# A nanobody against the helix and loop surface of dynein light chain

The surface this nanobody covers on dynein light chain from Steinernema joins a loop, a short stretch of strand and one face of a helix. It offers hydrophobic side chains to pack against, acidic and amide groups for hydrogen bonds, and an accessible edge of backbone.

Target sequence: MKHLNIAQNSMQYDAGFEFATVHISSLPQPLLEEACNVASASMRNSDHELDVAIDLKRHFDEKHGGYWHCVVGRNFGSFVTHDDGNLCYFKVGKTSVLLFRTYTQLSHFLRCRPT

Starting nanobody: DVQLVESGGGLVQAGGSLRVSCAASGRTFSIYAMGWFRQAPGKEREFVAAISWSGGNTYYADSVKGRFTISRDSAKNTVYLQMNSLKPEDTAVYYCAASDRVLIGRYSPQENYDYWGQGTQVTVSS

Folding the sequences together gives this model.
């Protein structure tokens, strides 16, 4: 028990940072794996859910084309329209990530900060 | 249901090599990671190595790094553990494990693996 407490403190992350739980995906498996890895890397570098969403959207727009959209948060509902085969919803730790693609170019971004 | 079957265990001299394999069958479409654990007599099961679905991410316990290599054959749903420079302390039952979660980090606690094989004995003699 005492050694376990020291190990927990030195690691800082729960088991969720070693695995992502996939709830829904229509992405090809390589893209799903890529999304999970980008989200995890972004979360290691920032405590802000918005930064994670920005990192994912920009990465996927640049690398895979089209227009990607991302929502990151602990608890949210969603109802979206997306290109067939271009959506995933997964959790890293306690944080949920929704990532999906559309062909429509948007003229501006909607960003919301908690509080 | 996912079934995992290990093979390739046996007796080998210290300094030698052995390859164990794990074939997955059943509902494998939801498996995103596979790994190897081992358990020596009187000890807790410990992580050895893990590999992501794509094979692009591999992770190793510090005690085997540089000596063991995990790999996969995507066409056969089979994972291999090549064990080189074997030591008597590598003696254990080696278990294959699979997860329906995507592997994104280096530490892989056994509670994140949903499916387990029966194990294959590896014995390294002095």
């Amino acid at each position: 028990m005492k050694h376990l407490n020291i190990a927990q403190n030195s690691m800082q992350y729960d088991a969720g940072f070693e695995f992502a739980t996939v709830h829904i995906s229509s992405l090809p498996q390589p893209l799903l794996e890529e999304a999970c890895n980008v989200a995890s890397a972004s979360m290691r570098n920032s405590d802000h859910e918005l930064d994670v969403a920005i990192d994912l959207k920009r990465h996927f727009d640049e690398k895979h084309g089209g227009y990607w959209h991302c929502v990151v948060g602990r608890n949210f509902g969603s109802f979206v329209t997306h290109d067939d085969g271009n959506l995933c919803y997964f959790k890293v730790g306690k944080t949920s990530v929704l990532l999906f693609r559309t062909y429509t170019q948007l003229s501006h971004f909607l960003r919301c900060r908690p509080t | 249901d996912v079934q995992l079957v290990e093979s390739g265990g046996g007796l080998v001299q210290a300094g030698g090599s052995l390859r164990v394999s794990c074939a997955a069958s059943g509902r494998t479409f939801s498996i995103y990671a596979m790994g190897w654990f081992r358990q020596a007599p009187g000890k807790e099961r410990e992580f050895v190595a893990a590999i992501s679905w794509s094979g692009g991410n591999t992770y190793y316990a510090d005690s085997v790094k540089g000596r063991f290599t995990i790999s996969r054959d995507s066409a056969k749903n089979t994972v291999y553990l090549q064990m080189n420079s074997l030591k008597p302390e590598d003696t254990a039952v080696y278990y294959c494990a699979a997860s329906d979660r995507v592997l994104i980090g280096r530490y892989s606690p056994q509670e994140n693996y949903d499916y387990w094989g029966q194990g294959t004995q590896v014995t390294v003699s002095s």

All structures and outcomes here are computed predictions, untested by experiment. Residues are numbered sequentially along each chain, without an antibody numbering scheme.

At the start, the binder's CDR1 and CDR2 loops meet the target helix at Q29 and E33, while CDR3 pairs its backbone with target E18 and A20 and gathers around target F19. Each variant carries one or more swaps in the binder and is compared with its parent, the best design so far.

## CDR2 and CDR3 across the helix and loop

The first variant changes W to F at position 53 and G to D at position 105. In the parent, W53 rests against target Q29 and hydrogen-bonds to it, with a backbone hydrogen bond to target E33. G105 pairs its backbone with that of target E18.

Predicted affinity goes down, and the model cannot place the variant with confidence. Phenylalanine lacks the hydrogen-bond donor of tryptophan, and aspartate brings negative charge toward E18, so either swap could be responsible.

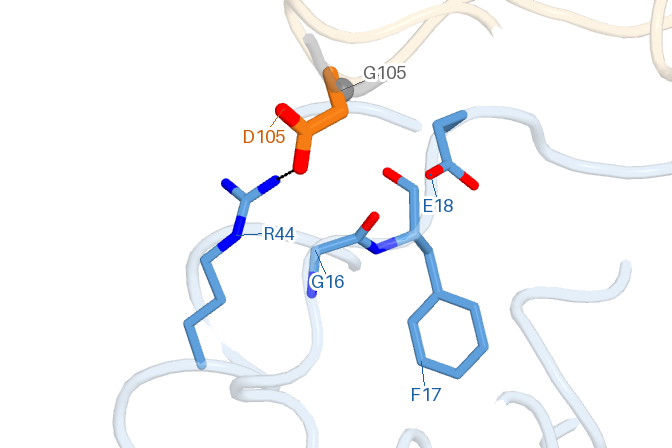
G to D at position 105 near target E18 and R44, with the old side chain gray, the new one orange and target residues blue. Here and below, any dashes link polar atoms that lie close in one sampled model; the text counts only contacts that most of the models share.

The next variant combines F to Y at position 29, I to T at position 104 and N to E at position 112. The backbone of F29 bonds to target Q29, and N112 leans on target F19. I104 pairs its backbone with target E18 and occupies a pocket formed by target F17, E18, F19, A20, C36, N37, S40 and V92.

According to the structural model, these swaps decrease binding. No reliable pose emerges. Threonine may be too polar for the pocket, though its effect cannot be separated from the others.

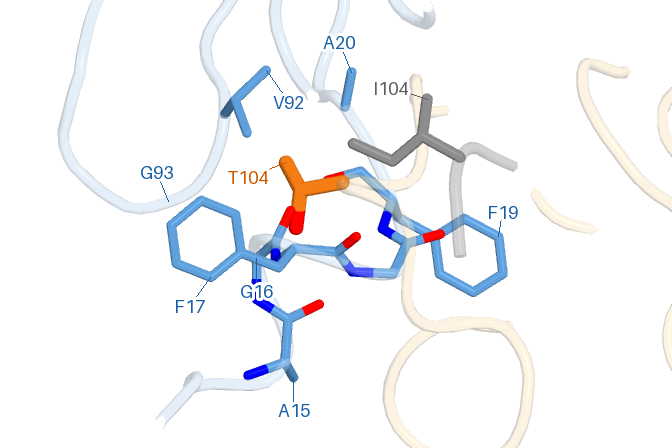
I to T at position 104, overlaid on the parent's pose, with target F17, F19, A20 and V92.

Another variant changes N to W at position 57, which only grazes target N37, and I to Q at position 104, in the pocket.

In this binder, the pair is predicted to reduce binding, and the new contacts are uncertain. Burying an amide in place of a hydrocarbon is plausibly costly, but the bulky tryptophan may also contribute.

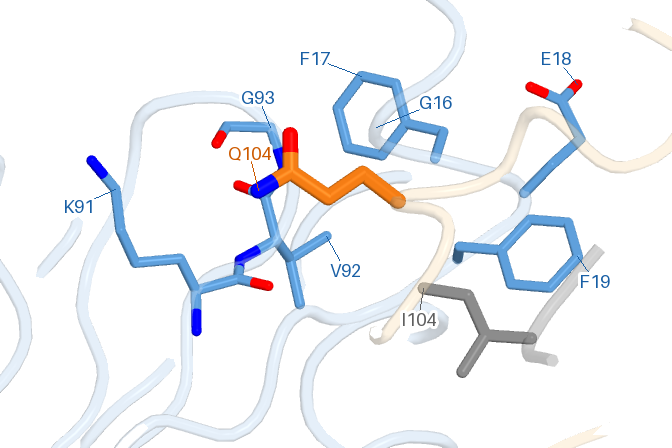
I to Q at position 104, overlaid on the parent's pose, with target F17, F19 and V92.

A single swap, S to L at position 52, replaces a CDR2 serine that hydrogen-bonds to target E33.

The affinity forecast points down, with no dependable arrangement of the complex. Leucine cannot donate that bond and is probably a bulky, greasy neighbor for a carboxylate.

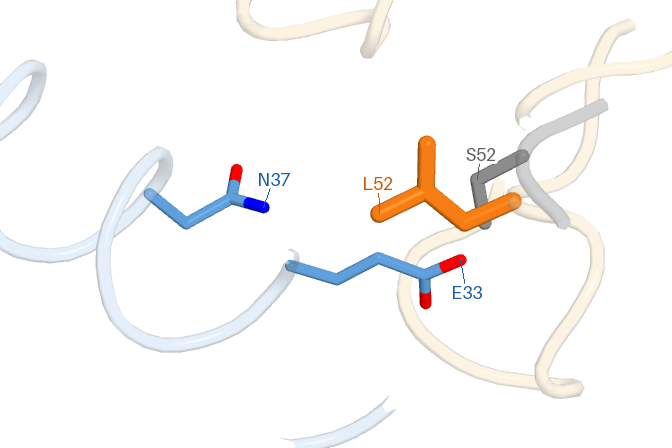
S to L at position 52, beside target E33 and N37.

In CDR3, R to W at position 101 replaces an arginine that lies against target F19.

The structural model indicates that the swap decreases binding, and it leaves the pose unresolved. A rigid indole may be unable to follow the path of the flexible arginine, even with an aromatic partner nearby.

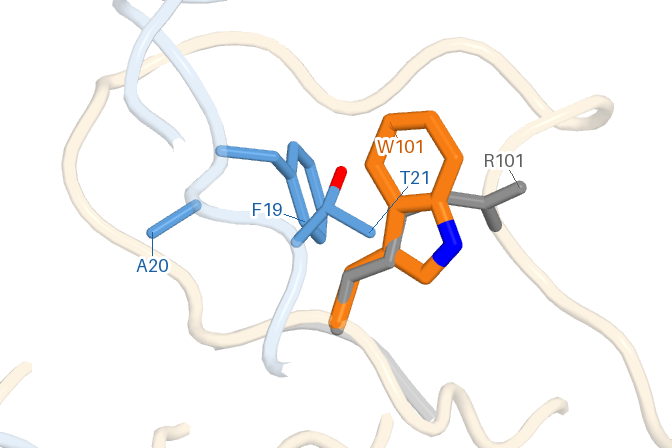
R to W at position 101, with target F19, A20 and T21.

The following variant changes V to Q at position 102 and Y to F at position 113. V102 pairs its backbone with target A20 and nestles against L32, E33 and C36 of the target helix. Y113 touches target F19.

Together the swaps are expected to reduce binding, and no trustworthy pose results. Glutamine seems long and polar for the valine's niche, although loss of the tyrosine hydroxyl could matter too.

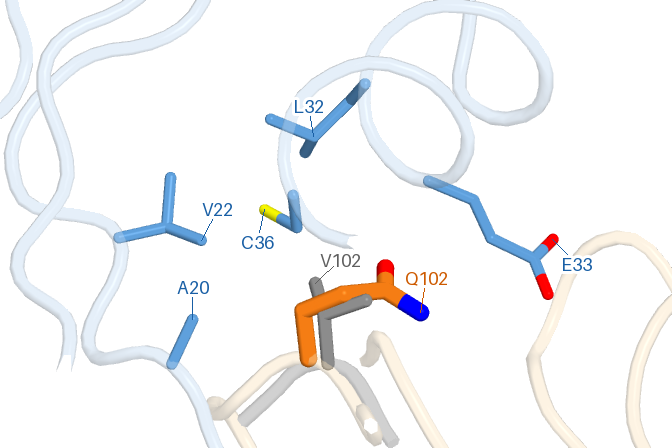
V to Q at position 102, among target A20, L32, E33 and C36.

## The CDR3 tip along target E18 and F19

Three swaps arrive together: I to L at position 104, G to S at position 105 and Y to R at position 113. The old residues respectively fill the pocket, pair with the backbone of target E18 and rest on target F19.

Computed affinity drops, and the binder's placement is uncertain. Serine could restrict a backbone shape open to glycine, and arginine removes a ring from beside F19, but this variant isolates none of its swaps.

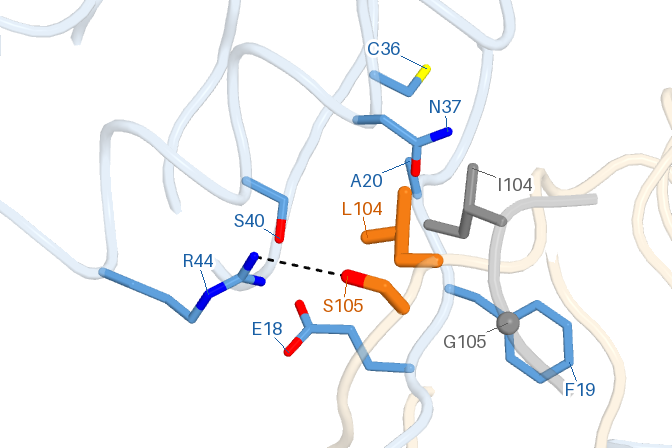
I to L at position 104 and G to S at position 105, with target E18, F19, C36 and S40.

The next combination is L to P at position 103, I to L at position 104 and P to G at position 109. L103 lies on target F19, I104 sits in the pocket, and P109 just brushes target A15.

According to the structural model, the combination increases binding, and it becomes the parent. L104 keeps the isoleucine's pocket contacts and backbone pairing. P103 only skims target E18, F19 and N37, and G109 has no lasting contact. Binder Y107 and S108 lose their packing on target E18 and F19, respectively.

The contacts do not explain the gain; moving a proline may favor a better loop shape. Leucine is evidently acceptable at 104, which suggests that the previous variant suffers from its other swaps.

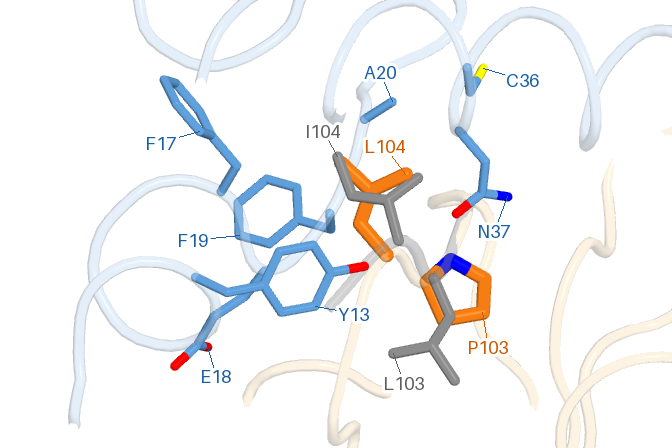
I to L at position 104 and L to P at position 103, with target F17, E18, F19 and N37.

In the new parent, Y107 leans on target F19. The next swap is Y to T at position 107.

In this binder, the swap leaves predicted binding about the same, and it is not carried forward. T107 still touches F19, and binder N112 gains a hydrogen bond to target E18. The aromatic ring appears dispensable here.

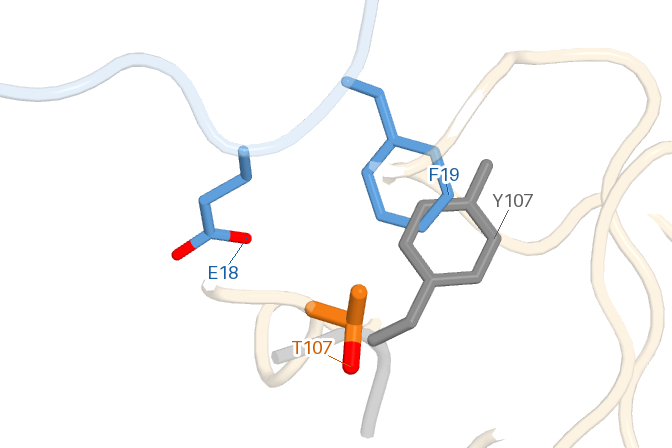
Y to T at position 107, beside target E18 and F19.

## The flanks at target L32 and F19

In CDR1, Y to I at position 32 replaces a ring that lies across target V22, Q29 and L32.

Predicted affinity falls sharply, and the model finds no convincing pose. A shorter, branched side chain probably cannot cover this patch as a flat ring does.

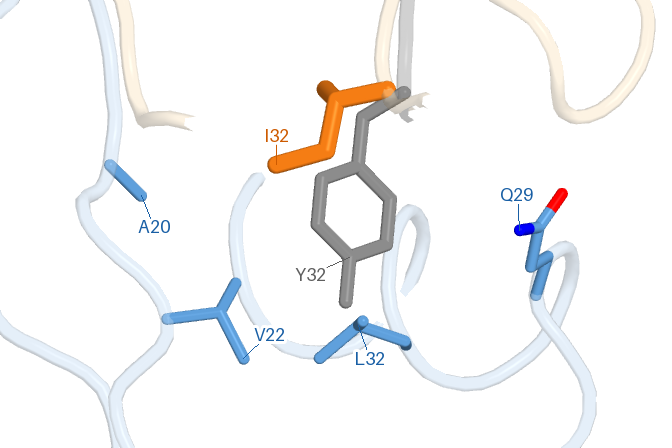
Y to I at position 32, overlaid on the parent's pose, with target V22, Q29 and L32.

Back in CDR3, Y to M at position 107 again replaces the tyrosine touching target F19.

By the structural model's account, this swap increases binding, and M107 enters the parent. Its partner is still F19, so the contacts alone give no reason. A flexible, nonpolar methionine may mold to the ring better than either tyrosine or the short threonine.

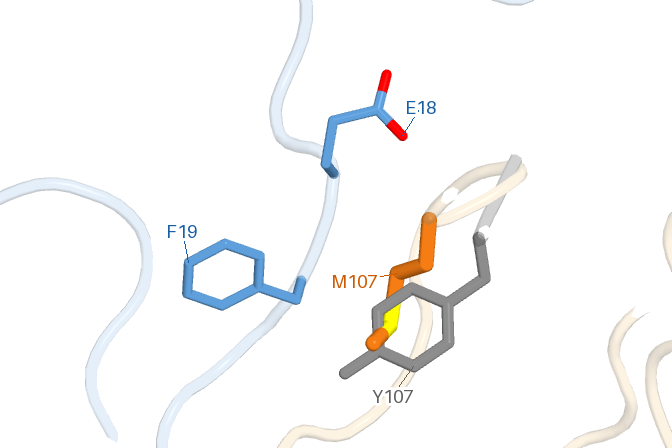
Y to M at position 107, beside target E18 and F19.

The next variant changes S to L at position 52, G to T at position 56 and N to I at position 112. S52 hydrogen-bonds to target E33, G56 has no regular partner, and N112 rests on target F19.

In this binder, the set is predicted to reduce binding greatly. L52 and I112 make only glancing contact with target E33 and E18, respectively, and T56 remains unengaged. Binder M107 leaves F19, while binder E111 comes close to the similarly charged E18. Lost contacts and repulsion are likely causes, though no single swap can be blamed.

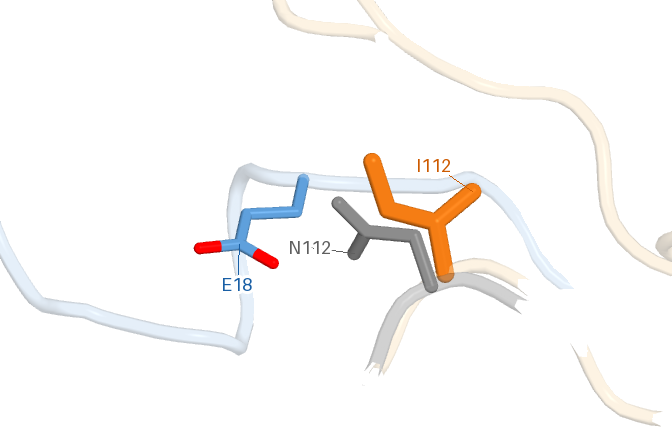
N to I at position 112 near target E18, with the parent overlaid on the variant's pose.

## The helix face and the adjoining pocket

One variant pairs Y to F at position 32 with L to V at position 104. In the current parent, Y32 touches target Q29 and L32, and L104 fills the pocket.

Modelled affinity goes up, and both swaps are kept. F32 retains those partners and adds target E33. V104 gives up target A20 and V92 but holds the rest of the pocket and the E18 pairing, and its backbone gains a hydrogen bond to target R44. Binder S54 loses its packing on target P30. The slightly smaller side chains may let the binder seat differently, but the credit cannot be divided.

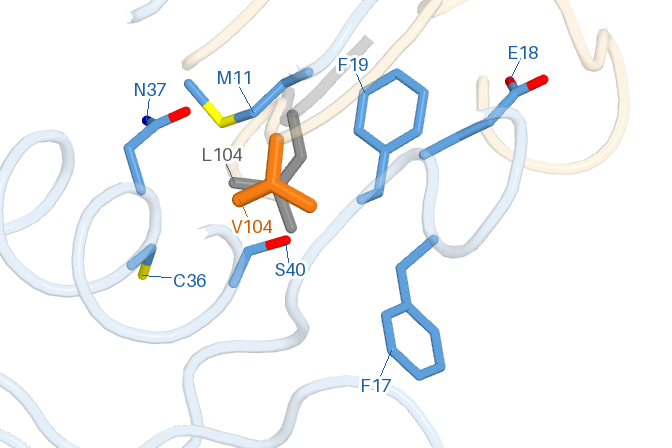
L to V at position 104, among target F17, F19, C36 and S40.

Next, V to F at position 104 replaces the valine that touches target F17, E18, F19, C36, N37 and S40.

According to the structural model, the swap decreases binding severely, leaving no credible pose. Since isoleucine, leucine and valine all fit, the ring is probably too large for the pocket.

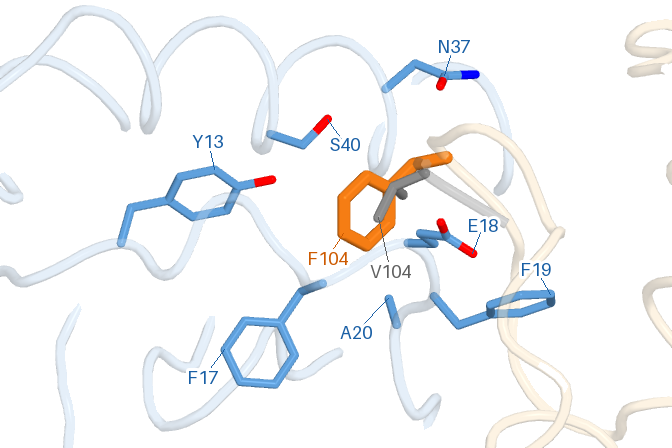
V to F at position 104, with target F17, F19, N37 and S40.

Another variant combines F to Y at position 32 with S to L at position 52. F32 lies on target Q29, L32 and E33, while S52 now makes only faint contact with E33.

In this binder, the pair is expected to reduce binding. Y32 keeps Q29 and L32 but loses E33, and L52 has no stable partner. Binder V104 loses target F17, binder S108 loses a backbone hydrogen bond to target E18, and binder E111 approaches that same acid. New contacts from binder R101 to target A20 and binder N112 to target E18 apparently do not compensate. Every variant with L52 fares worse, which makes it a suspect, though the restored hydroxyl may share the cost.

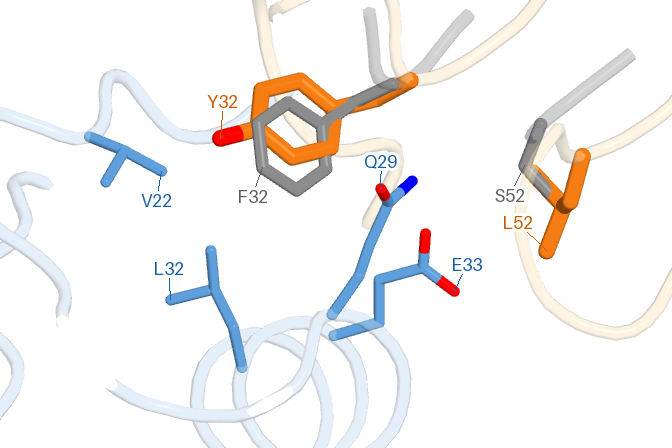
F to Y at position 32 and S to L at position 52, with target Q29, L32 and E33.

A further variant changes F to L at position 29, which lightly brushes target Q29, and S to R at position 99, which sits against target F19.

Predicted affinity drops steeply, and the complex cannot be modelled with confidence. Arginine may crowd the space around F19, or the loss of F29 may disturb CDR1.

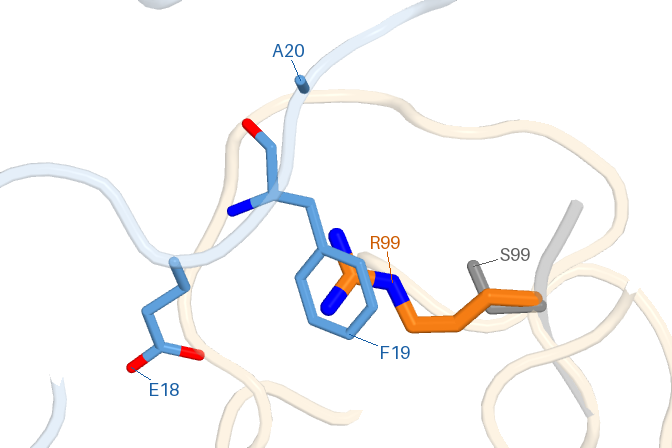
S to R at position 99, overlaid on the parent's pose, with target E18, F19 and A20.

## The whole interface

The best design carries Y to F at position 32, L to P at position 103, I to V at position 104, Y to M at position 107 and P to G at position 109. It is predicted to bind far better than the starting nanobody, with moderate confidence in the modelled interface.

Final nanobody: DVQLVESGGGLVQAGGSLRVSCAASGRTFSIFAMGWFRQAPGKEREFVAAISWSGGNTYYADSVKGRFTISRDSAKNTVYLQMNSLKPEDTAVYYCAASDRVPVGRMSGQENYDYWGQGTQVTVSS

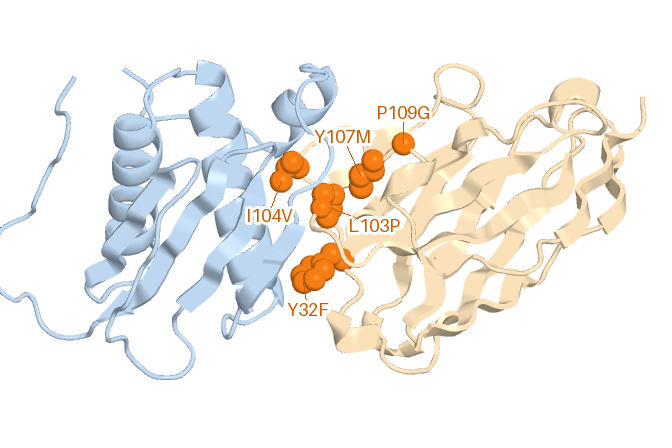
The final complex, with the target pale blue, the binder pale orange and side chains that differ from the start as orange spheres.

The predictions favor a CDR3 that pairs its backbone with target A20 and E18 through binder V102, V104 and G105. Position 104 suits a compact aliphatic side chain, while variants with polar or aromatic residues there fare worse. Target F19 is enclosed by binder A33, S99, R101, P103, M107, N112 and Y113, with methionine the best residue tried at 107 and arginine preferred to tryptophan at 101. Proline at 103 and glycine at 109 are supported only as part of a combination.

On the target helix, the predictions favor an aromatic ring at binder position 32 and a small polar residue over leucine at 52, with binder V102 packed against the helix and binder S54 hydrogen-bonded to target E33. More tentatively, since the evidence comes from combined swaps, they disfavor bulk at position 99, a long polar side chain at 102 and negative charge close to target E18.